Designing a minibinder against a DUF371 domain-containing protein

The target is a DUF371 domain-containing protein from the TACK group: MIVYEEVEAHGHPNIQAKHRTTIEITKDEEVTLRGDCIIGVKANKSVYDLSDSFKNSLKTDYSILVIVLETNNYREIILAQGSCNLVLGDNRRIIIRKSNYIEPATIGIKANKAAHDLDRKLVKELKDPGTILKIKLYVINSLELDKLVEFYT

The starting minibinder has this sequence: MKKEINVAKRILSPEFRKEKGFSESGSAVLAIMYLKYLKKKYPDSEDIQDIIDYLKENHPDEIEQYIDELQ

Co-folded model of the target and the binder:
Amino acid sequence: MIVYEEVEAHGHPNIQAKHRTTIEITKDEEVTLRGDCIIGVKANKSVYDLSDSFKNSLKTDYSILVIVLETNNYREIILAQGSCNLVLGDNRRIIIRKSNYIEPATIGIKANKAAHDLDRKLVKELKDPGTILKIKLYVINSLELDKLVEFYT
Amino acid sequence: MKKEINVAKRILSPEFRKEKGFSESGSAVLAIMYLKYLKKKYPDSEDIQDIIDYLKENHPDEIEQYIDELQ
């Protein structure tokens, strides 16, 4: 089945979203210009806060993570993979990466997009501290992908 | 395996992209991630390899980072 989580974060003037391999959402309020993977601050959830059902679904080798980012006017879809090797233990951050490197904040590996790949108009909205970033997370088991597409006869 | 082949082809269709909101690149990546599973399940399937070959020809940038997983 498709398992869902929603995270809310906020914009920040120092968000650059220029990192070539990583996306990060953080509970922290501060961003320096060196934090070029951060796309949202003051998040209401870190990896630790995600439900056990969501975490368990990600810890399989054929899980697909669909990440939908929404701001006031823009929407971005990112695809990544779960893994039986995910740790899912960090209490401050959520990280998605293009590589297969895993640390406690990593929820997705082998992603098709990192921070630099995001629509620059979406990134421009993220520079406003008043912007809410909605992060919708869907985990799909490959065995059940037919349920996503079953209406095509 | 026929249903699984049809799912992969459906993901790559314009109708699926419009319905689910995927770009052409995004639907290709979703299909590639599904093919990782199908290739492991059916390693000798010519039909699965044909879809992989189609993606290599038509979406070379998208498949490049996943090619080792499709062996």
């Amino acid at each position: 089945m498709i398992v869902y989580e929603e995270v809310e974060a906020h914009g920040h003037p120092n968000i650059q979203a220029k990192h070539r391999t990583t996306i990060e959402i953080t509970k922290d309020e501060e961003v320096t210009l060196r934090g070029d993977c951060i796309i949202g601050v003051k998040a209401n959830k870190s990896v630790y806060d995600l439900s056990d059902s969501f975490k368990n679904s990600l810890k399989t080798d054929y899980s697909i993570l669909v990440i939908v980012l929404e701001t006031n006017n823009y929407r971005e879809i990112i695809l990544a993979q779960g893994s039986c090797n995910l740790v899912l233990g960090d209490n401050r951050r959520i990280i998605i990466r293009k590589s297969n490197y895993i640390e406690p904040a990593t929820i997705g590996i082998k992603a098709n997009k990192a921070a630099h790949d995001l629509d620059r108009k979406l990134v421009k909205e993220l520079k406003d501290p008043g912007t809410i970033l909605k992060i919708k997370l869907y985990v799909i088991n490959s065995l059940e992908l037919d349920k996503l597409v079953e209406f095509y006869t | 395996m026929k249903k699984e082949i049809n799912v992969a082809k459906r993901i790559l269709s314009p109708e699926f992209r419009k319905e689910k909101g995927f770009s052409e690149s995004g639907s290709a990546v979703l299909a590639i991630m599904y093919l990782k599973y199908l290739k492991k399940k059916y390693p000798d399937s010519e039909d699965i390899q044909d879809i992989i070959d189609y993606l290599k020809e038509n979406h070379p940038d998208e498949i490049e980072q996943y090619i080792d997983e499709l062996q």

Every structure described here, and every gain, loss or lack of effect, is a computed prediction rather than a measurement.

What happens when the binder has leucine in place of Lys20, which lies against target Leu148, and isoleucine in place of Gln65, which hydrogen-bonds to the backbone of target Ala111? The pair is predicted to impair binding, so the starting design remains the parent, the best design so far. Binder Leu20 shifts to target Tyr152, Ile65 only grazes the target, and binder Phe22 and Leu30 lose contact with target Leu79. Isoleucine's side chain cannot form a hydrogen bond, which may account for part of the loss.

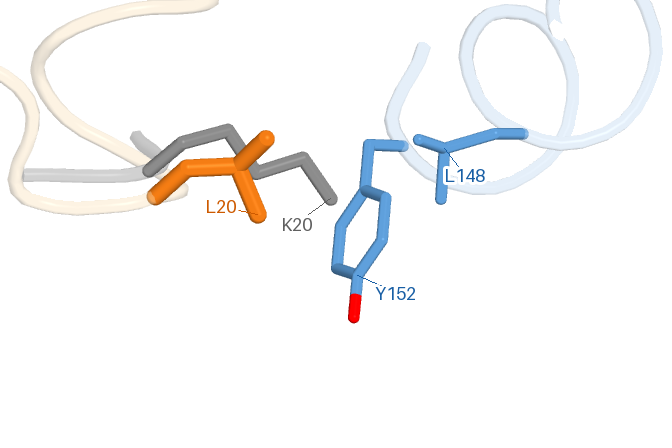
Leucine (orange) in place of binder Lys20 (gray), with target Leu148 and Tyr152 in blue. Only one of the repeated predictions is pictured each time, with dashes for its possible hydrogen bonds; only those that persist from model to model count as bonds in the text.

How does the binder fare with tryptophan in place of Gly21, a loop residue brushing target Arg75 and Ile77, and leucine in place of Tyr66, which rests on target Lys110 and hydrogen-bonds to its backbone? It ranks far worse than the parent, and no reliable complex is predicted. The loop may need glycine's flexibility, or the tyrosine hydroxyl may be missed.

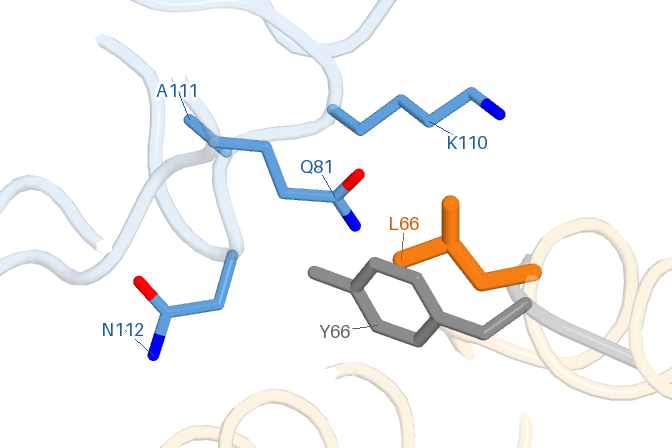
Leucine in place of binder Tyr66, with target Lys110, Ala111 and Asn112.

What about isoleucine in place of both Val7, which touches target Leu145, Asp146 and Val149, and Leu30, which touches target Ile64 and Leu79? These conservative changes score far below the parent. The binder cannot be placed with confidence, so contacts offer no explanation. Possibly isoleucine, which branches closer to the backbone than leucine, fits poorly in the helix at position 30.

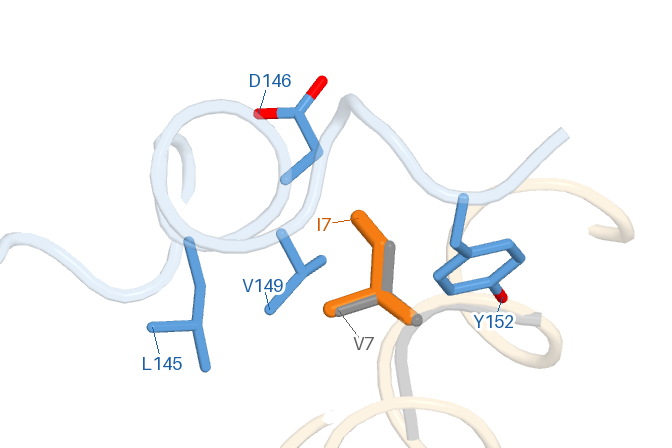
Isoleucine in place of binder Val7, laid onto the parent's pose beside target Leu145, Asp146 and Val149.

What follows from asparagine in place of Glu19, which has no lasting target contact, and phenylalanine in place of Met33, which covers target Ile64, Leu79, Ala80 and Gln81? This trial is predicted to improve binding, and both changes pass into a new parent. Binder Phe33 covers the same patch, while Asn19 remains unengaged. Binder Tyr66 gains a hydrogen bond to the backbone of target Asn112, and binder Glu69 trades its salt bridge with target Lys110 for a hydrogen bond to target Gln81. A rigid ring plausibly fills this largely nonpolar patch better than methionine, though neither change is tested alone.

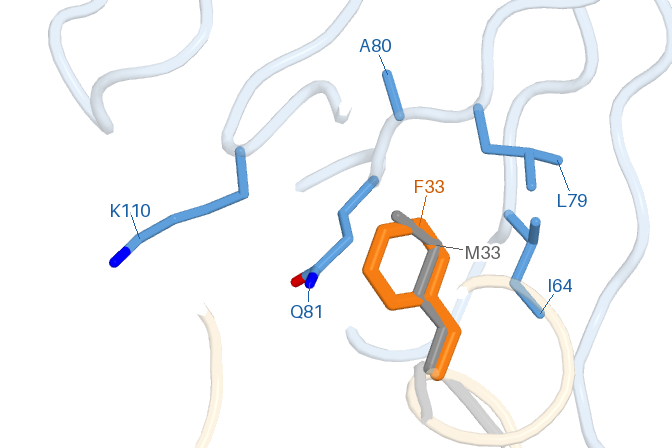
Phenylalanine in place of binder Met33, with target Ile64, Leu79, Ala80 and Gln81.

Binder Phe16 contacts target Leu148 and Val149, and binder Tyr34 contacts target Ser142 and Leu145. What comes of valine in place of both Phe16 and the loop's Gly21, lysine in place of Tyr34, and glutamine in place of Tyr66, the partner of target Lys110 and Asn112? The set is predicted to be severely damaging and yields no trustworthy pose. Removing aromatic rings probably strips away packing surface, and lysine would bring a charge near target Leu145.

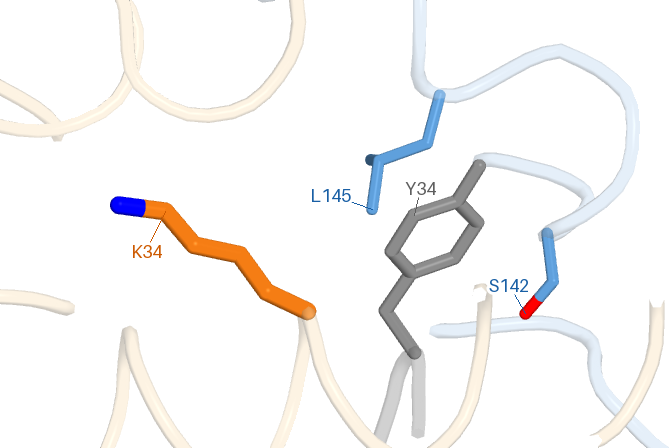
Lysine in place of binder Tyr34, laid onto the parent's pose beside target Ser142 and Leu145.

How does a design rank with leucine in place of Phe22, tyrosine in place of Phe33, proline in place of Lys40 and aspartate in place of Glu69? The old residues touch, respectively, target Ile77 and Leu79, the Ile64 patch, Tyr62 and Gln81. It ranks far worse. Binder Tyr33 adds hydrogen bonds to the target backbone and Asp69 pairs with target Lys110, but Leu22 hardly reaches target Ile77 and Pro40 loses contact. Lost packing and proline's disruption of a helix may outweigh the polar gains.

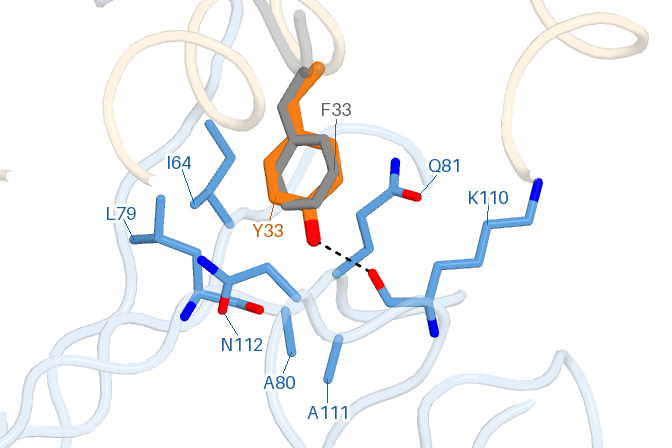
Tyrosine in place of binder Phe33, with target Ile64, Leu79, Gln81 and Lys110.

Along the binder's third helix, Val29 meets target Leu79 and Asn112, Phe33 the target's Ile64 patch, Tyr34 target Ser142 and Leu145, and Tyr37 target Tyr62, Ser142 and Leu143. What if it carries alanine in place of Val29, leucine in place of Phe33, glutamate in place of Tyr34 and lysine in place of Tyr37? This is predicted to destabilize the complex greatly, leaving its arrangement uncertain. Smaller or charged side chains probably match this mostly nonpolar surface poorly.

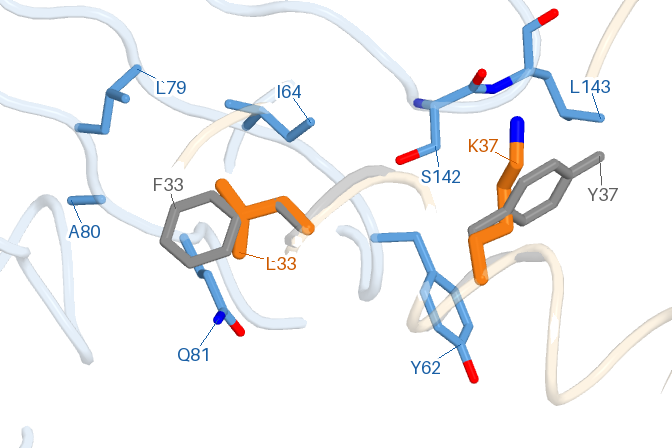
Leucine in place of binder Phe33 and lysine in place of Tyr37, laid onto the parent's pose near target Tyr62, Ile64, Leu79 and Leu143.

What is the effect of isoleucine in place of Val7, leucine in place of Lys20, asparagine in place of Gly26 and arginine in place of Lys36? In the parent, Val7 touches target Asp146 and Val149, Lys20 holds target Leu148, Gly26 skims target Leu79 and Asn112, and Lys36 meets target Tyr62 and Gln81. The combination is predicted to be advantageous and becomes the parent. Binder Asn26 hydrogen-bonds to target Asn112 and the backbone of target Ile77. Ile7 and Arg36 keep their neighbours, Leu20 joins binder Phe16 on target Tyr152, and binder Arg10 and Glu15 reach target Thr153. The new hydrogen bonds and the hold on the target's end may both help. Since Ile7 and Leu20 also appear in earlier losing trials, their companions there become the likelier culprits.

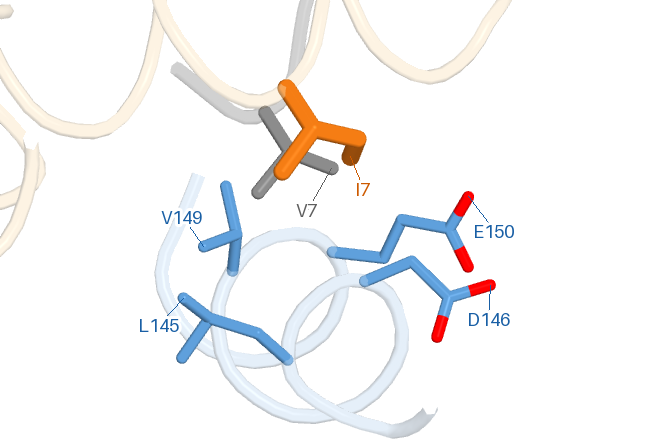
Isoleucine in place of binder Val7, with target Leu145, Asp146, Val149 and Glu150.

Binder Leu20 now rests on target Tyr152, while Phe22, Asn26 and Val29 gather around target Ile77, Leu79 and Asn112. What happens with tyrosine in place of both Leu20 and Phe22, phenylalanine in place of Asn26 and proline in place of Val29? The variant scores far below the parent. Tyr20 adds contact with target Leu148 and Tyr22 hydrogen-bonds to target Arg75, but Phe26 lies on target Val66 and Ile77 without asparagine's hydrogen bonds. That loss and a proline within the helix are plausible causes.

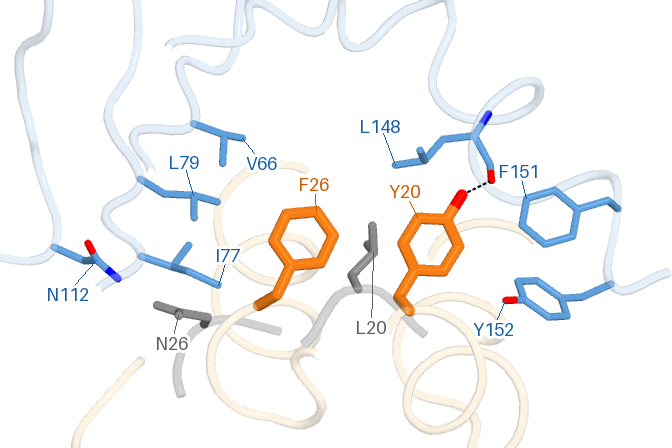
Phenylalanine in place of binder Asn26 and tyrosine in place of Leu20, with target Ile77, Asn112, Leu148 and Tyr152.

Where does the binder stand with leucine in place of Asn19, which now touches target Tyr152 and hydrogen-bonds to its backbone, and methionine in place of Lys40, which leans on target Tyr62? The changes are predicted to be tolerated, scoring about level, and the parent is kept. Both new side chains retain those neighbours, though binder Phe16 and Leu20 slip off target Tyr152. Position 40 may depend more on a long side chain than on charge.

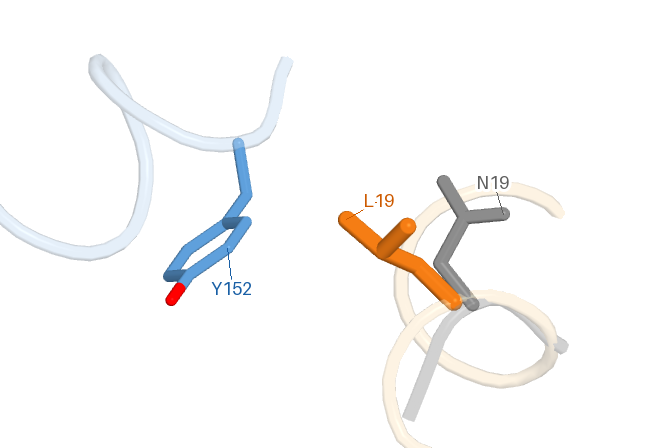
Leucine in place of binder Asn19, with target Tyr152.

What results from leucine in place of Ile11, which sits against target Leu145 and Val149, and valine in place of Gly21, near target Arg75 and Ile77? Together they are predicted to impair binding sharply. Leu11 keeps only target Val149, while Val21 settles against target Ile77. Losing target Leu145 may matter, but every replacement of Gly21 accompanies a large drop, suggesting that the loop needs a shape glycine adopts easily.

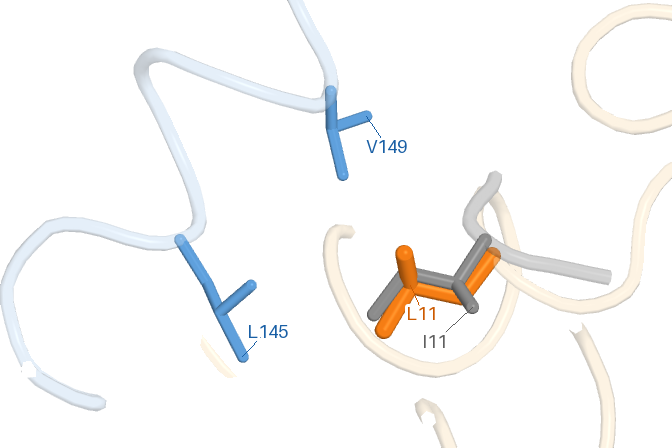
Leucine in place of binder Ile11, with target Leu145 and Val149.

How about valine in place of Leu20, on target Tyr152, and tyrosine in place of Glu69, which in this parent hydrogen-bonds to target Gln81 and forms a salt bridge with target Lys110? The design ranks about the same and is not carried forward. Val20 still touches target Tyr152, and Tyr69 keeps the hydrogen bond while lying against both partners. Binder Asp68 takes over the salt bridge, which may compensate for the missing glutamate.

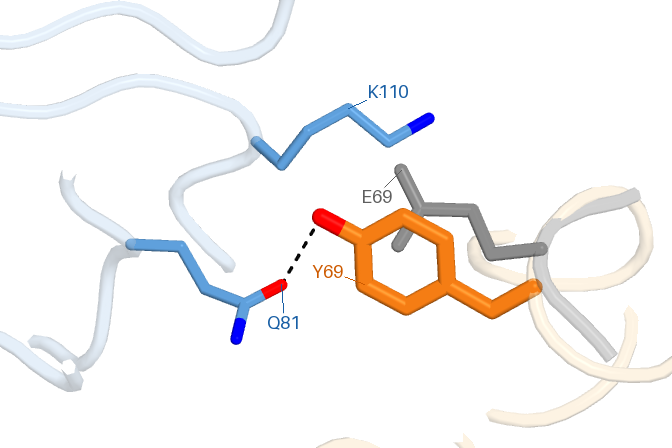
Tyrosine in place of binder Glu69, with target Gln81 and Lys110.

What do larger rings bring, with tyrosine in place of Leu20, beside target Tyr152, and phenylalanine in place of Val29, against target Leu79 and Asn112? They are predicted to destabilize the complex markedly. Tyr20 gains a hydrogen bond to the backbone of target Leu148, but Phe29 loses target Leu79, and binder Asn26 loses its bond to target Ile77. Bulk at position 29 may push the neighbouring helical turn out of position.

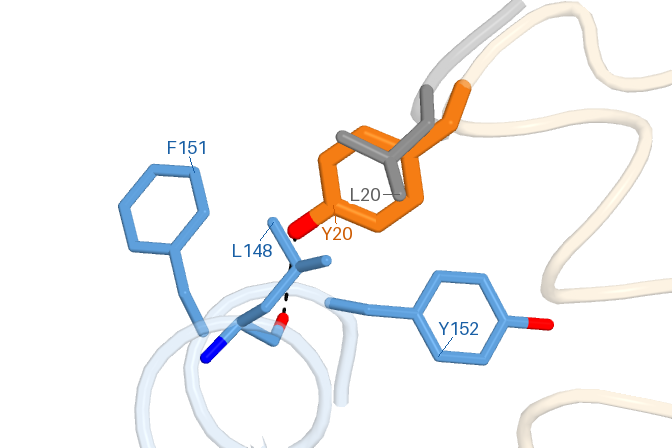
Tyrosine in place of binder Leu20, with target Leu148, Phe151 and Tyr152.

How does the complex respond to threonine in place of Ile11, leucine in place of Glu15, glutamine in place of Tyr34 and serine in place of Arg36? The old residues contact, in order, target Leu145 and Val149, Thr153, Ser142 and Leu145, and Tyr62 and Gln81. This trial ranks far worse. Gln34 keeps its neighbours and hydrogen-bonds to the backbone of target Ser142, but Thr11 and Ser36 scarcely reach the target, and Leu15 makes no stable contact. Thinner packing is the likely cost.

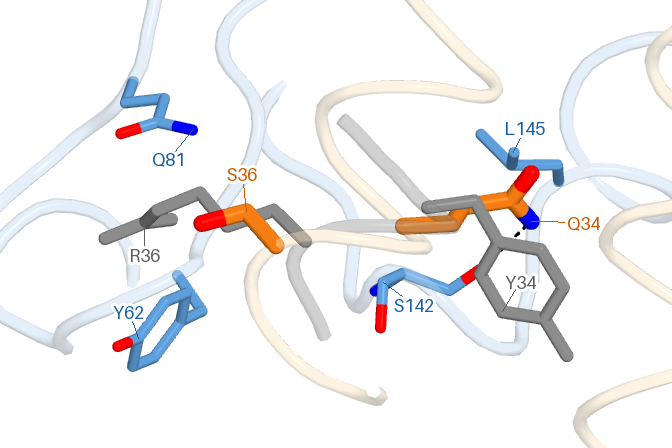
Glutamine in place of binder Tyr34 and serine in place of Arg36, with target Tyr62, Gln81, Ser142 and Leu145.

What comes of arginine in place of Lys3, which forms salt bridges with target Asp146 and Glu150, and methionine in place of Leu30, now against target Ile64 and Leu145? Predicted binding is essentially unchanged, and the parent stays. Arg3 preserves the salt bridges, and Met30 touches target Leu79 and Leu145. Each change apparently retains what matters, positive charge at one site and a nonpolar chain at the other.

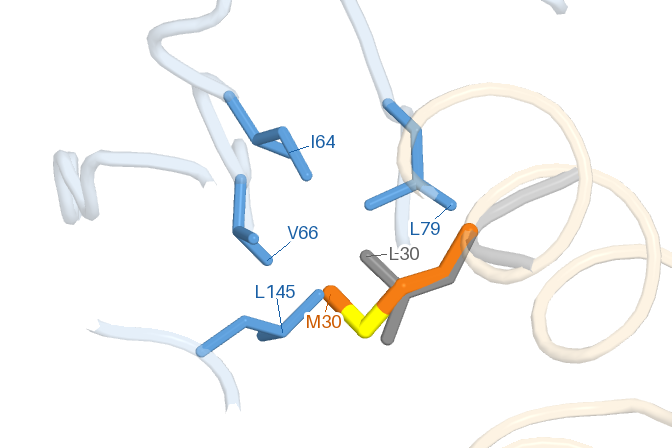
Methionine in place of binder Leu30, with target Ile64, Leu79 and Leu145.

Binder Arg10 engages target Glu150 and Thr153, Asn19 target Tyr152, Asn26 target Ile77 and Asn112, and Phe33 the target's Ile64 patch. What follows from lysine in place of Arg10, glutamate in place of Asn19, threonine in place of Asn26 and leucine in place of Phe33? The result scores far below the parent. The hydrogen bonds to target Thr153, Tyr152 and Ile77 disappear, although Thr26 keeps the one to target Asn112, and Leu33 no longer covers target Leu79 or Ala80. These losses probably add up.

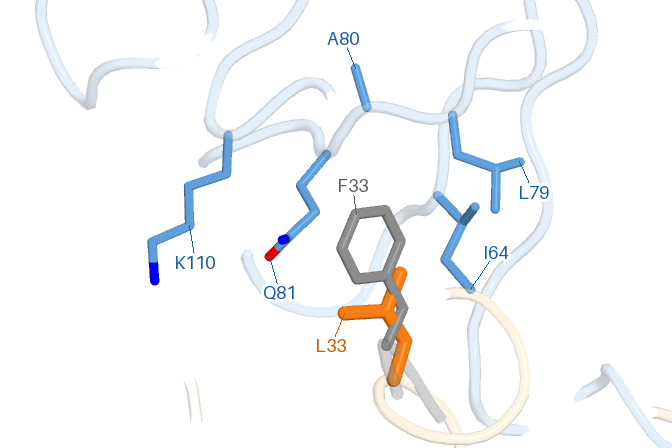
Leucine in place of binder Phe33, with target Ile64, Leu79, Ala80 and Gln81.

What happens with valine in place of Ile7, tyrosine in place of Leu30, leucine in place of Phe33 and proline in place of Lys40? The old residues meet, respectively, target Asp146 and Val149, Ile64 and Leu145, the Ile64 patch, and Tyr62. The set is predicted to be damaging. Val7 exchanges target Val149 for Leu145, Tyr30 spreads to target Ile140 and hydrogen-bonds to target Ser142, and Leu33 spans its patch, but Pro40 loses target Tyr62. A disturbed helix and the missing ring at position 33 may outweigh the added contacts.

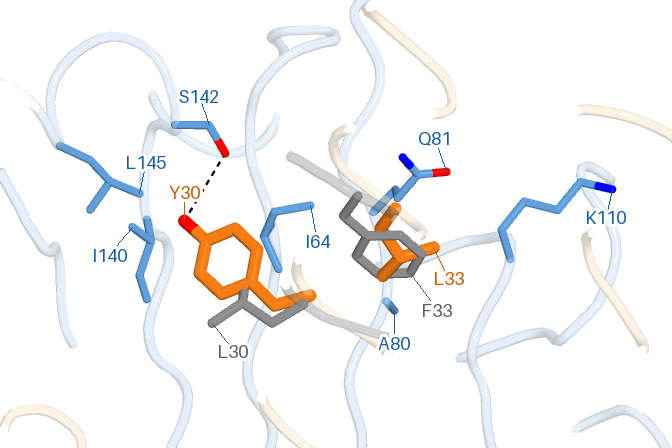
Leucine in place of binder Phe33 and tyrosine in place of Leu30, with target Ile64, Gln81, Ile140 and Ser142.

The best design is the parent from the eighth trial, carrying Ile7, Asn19, Leu20, Asn26, Phe33 and Arg36. It ranks far better than the start and has a confidently predicted interface. Its sequence is: MKKEINIAKRILSPEFRKNLGFSESNSAVLAIFYLRYLKKKYPDSEDIQDIIDYLKENHPDEIEQYIDELQ

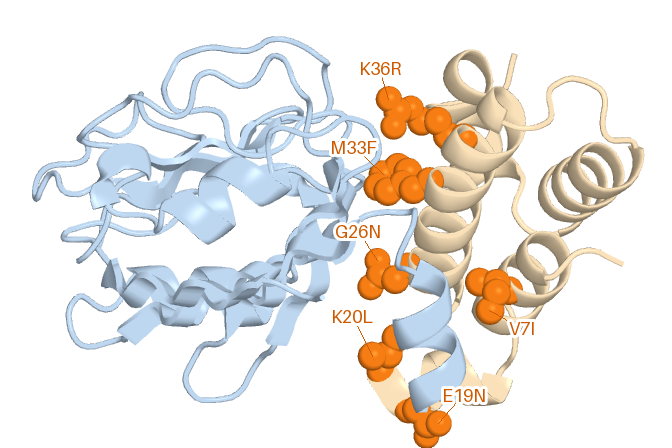
The final complex, with the target pale blue, the binder pale orange and side chains that differ from the start as orange spheres.

For this target, the predictions favor a nonpolar face on the binder's third helix: Phe33 over target Ile64, Leu79, Ala80 and Gln81, compact Val29, leucine or methionine at 30, and Tyr34 and Tyr37 beside target Ser142. Long side chains at 36 and 40 reach target Tyr62. Binder Ile7, Ile11, Phe16 and an aliphatic residue at 20 cover the target helix from Leu145 to Tyr152, while binder Phe22 covers target Ile77 and Leu79.

Around this core they favor polar anchors: binder Asn26 bridging target Ile77 and Asn112, Gln65 and Tyr66 bonding to the target backbone from Lys110 to Asn112, and a positive charge at 3 facing target Asp146 and Glu150. They disfavor proline in the third helix, replacing Gly21, bulk at 29, and smaller or charged residues at the core's aromatic positions. Because every trial combines changes, each single-position preference remains an inference.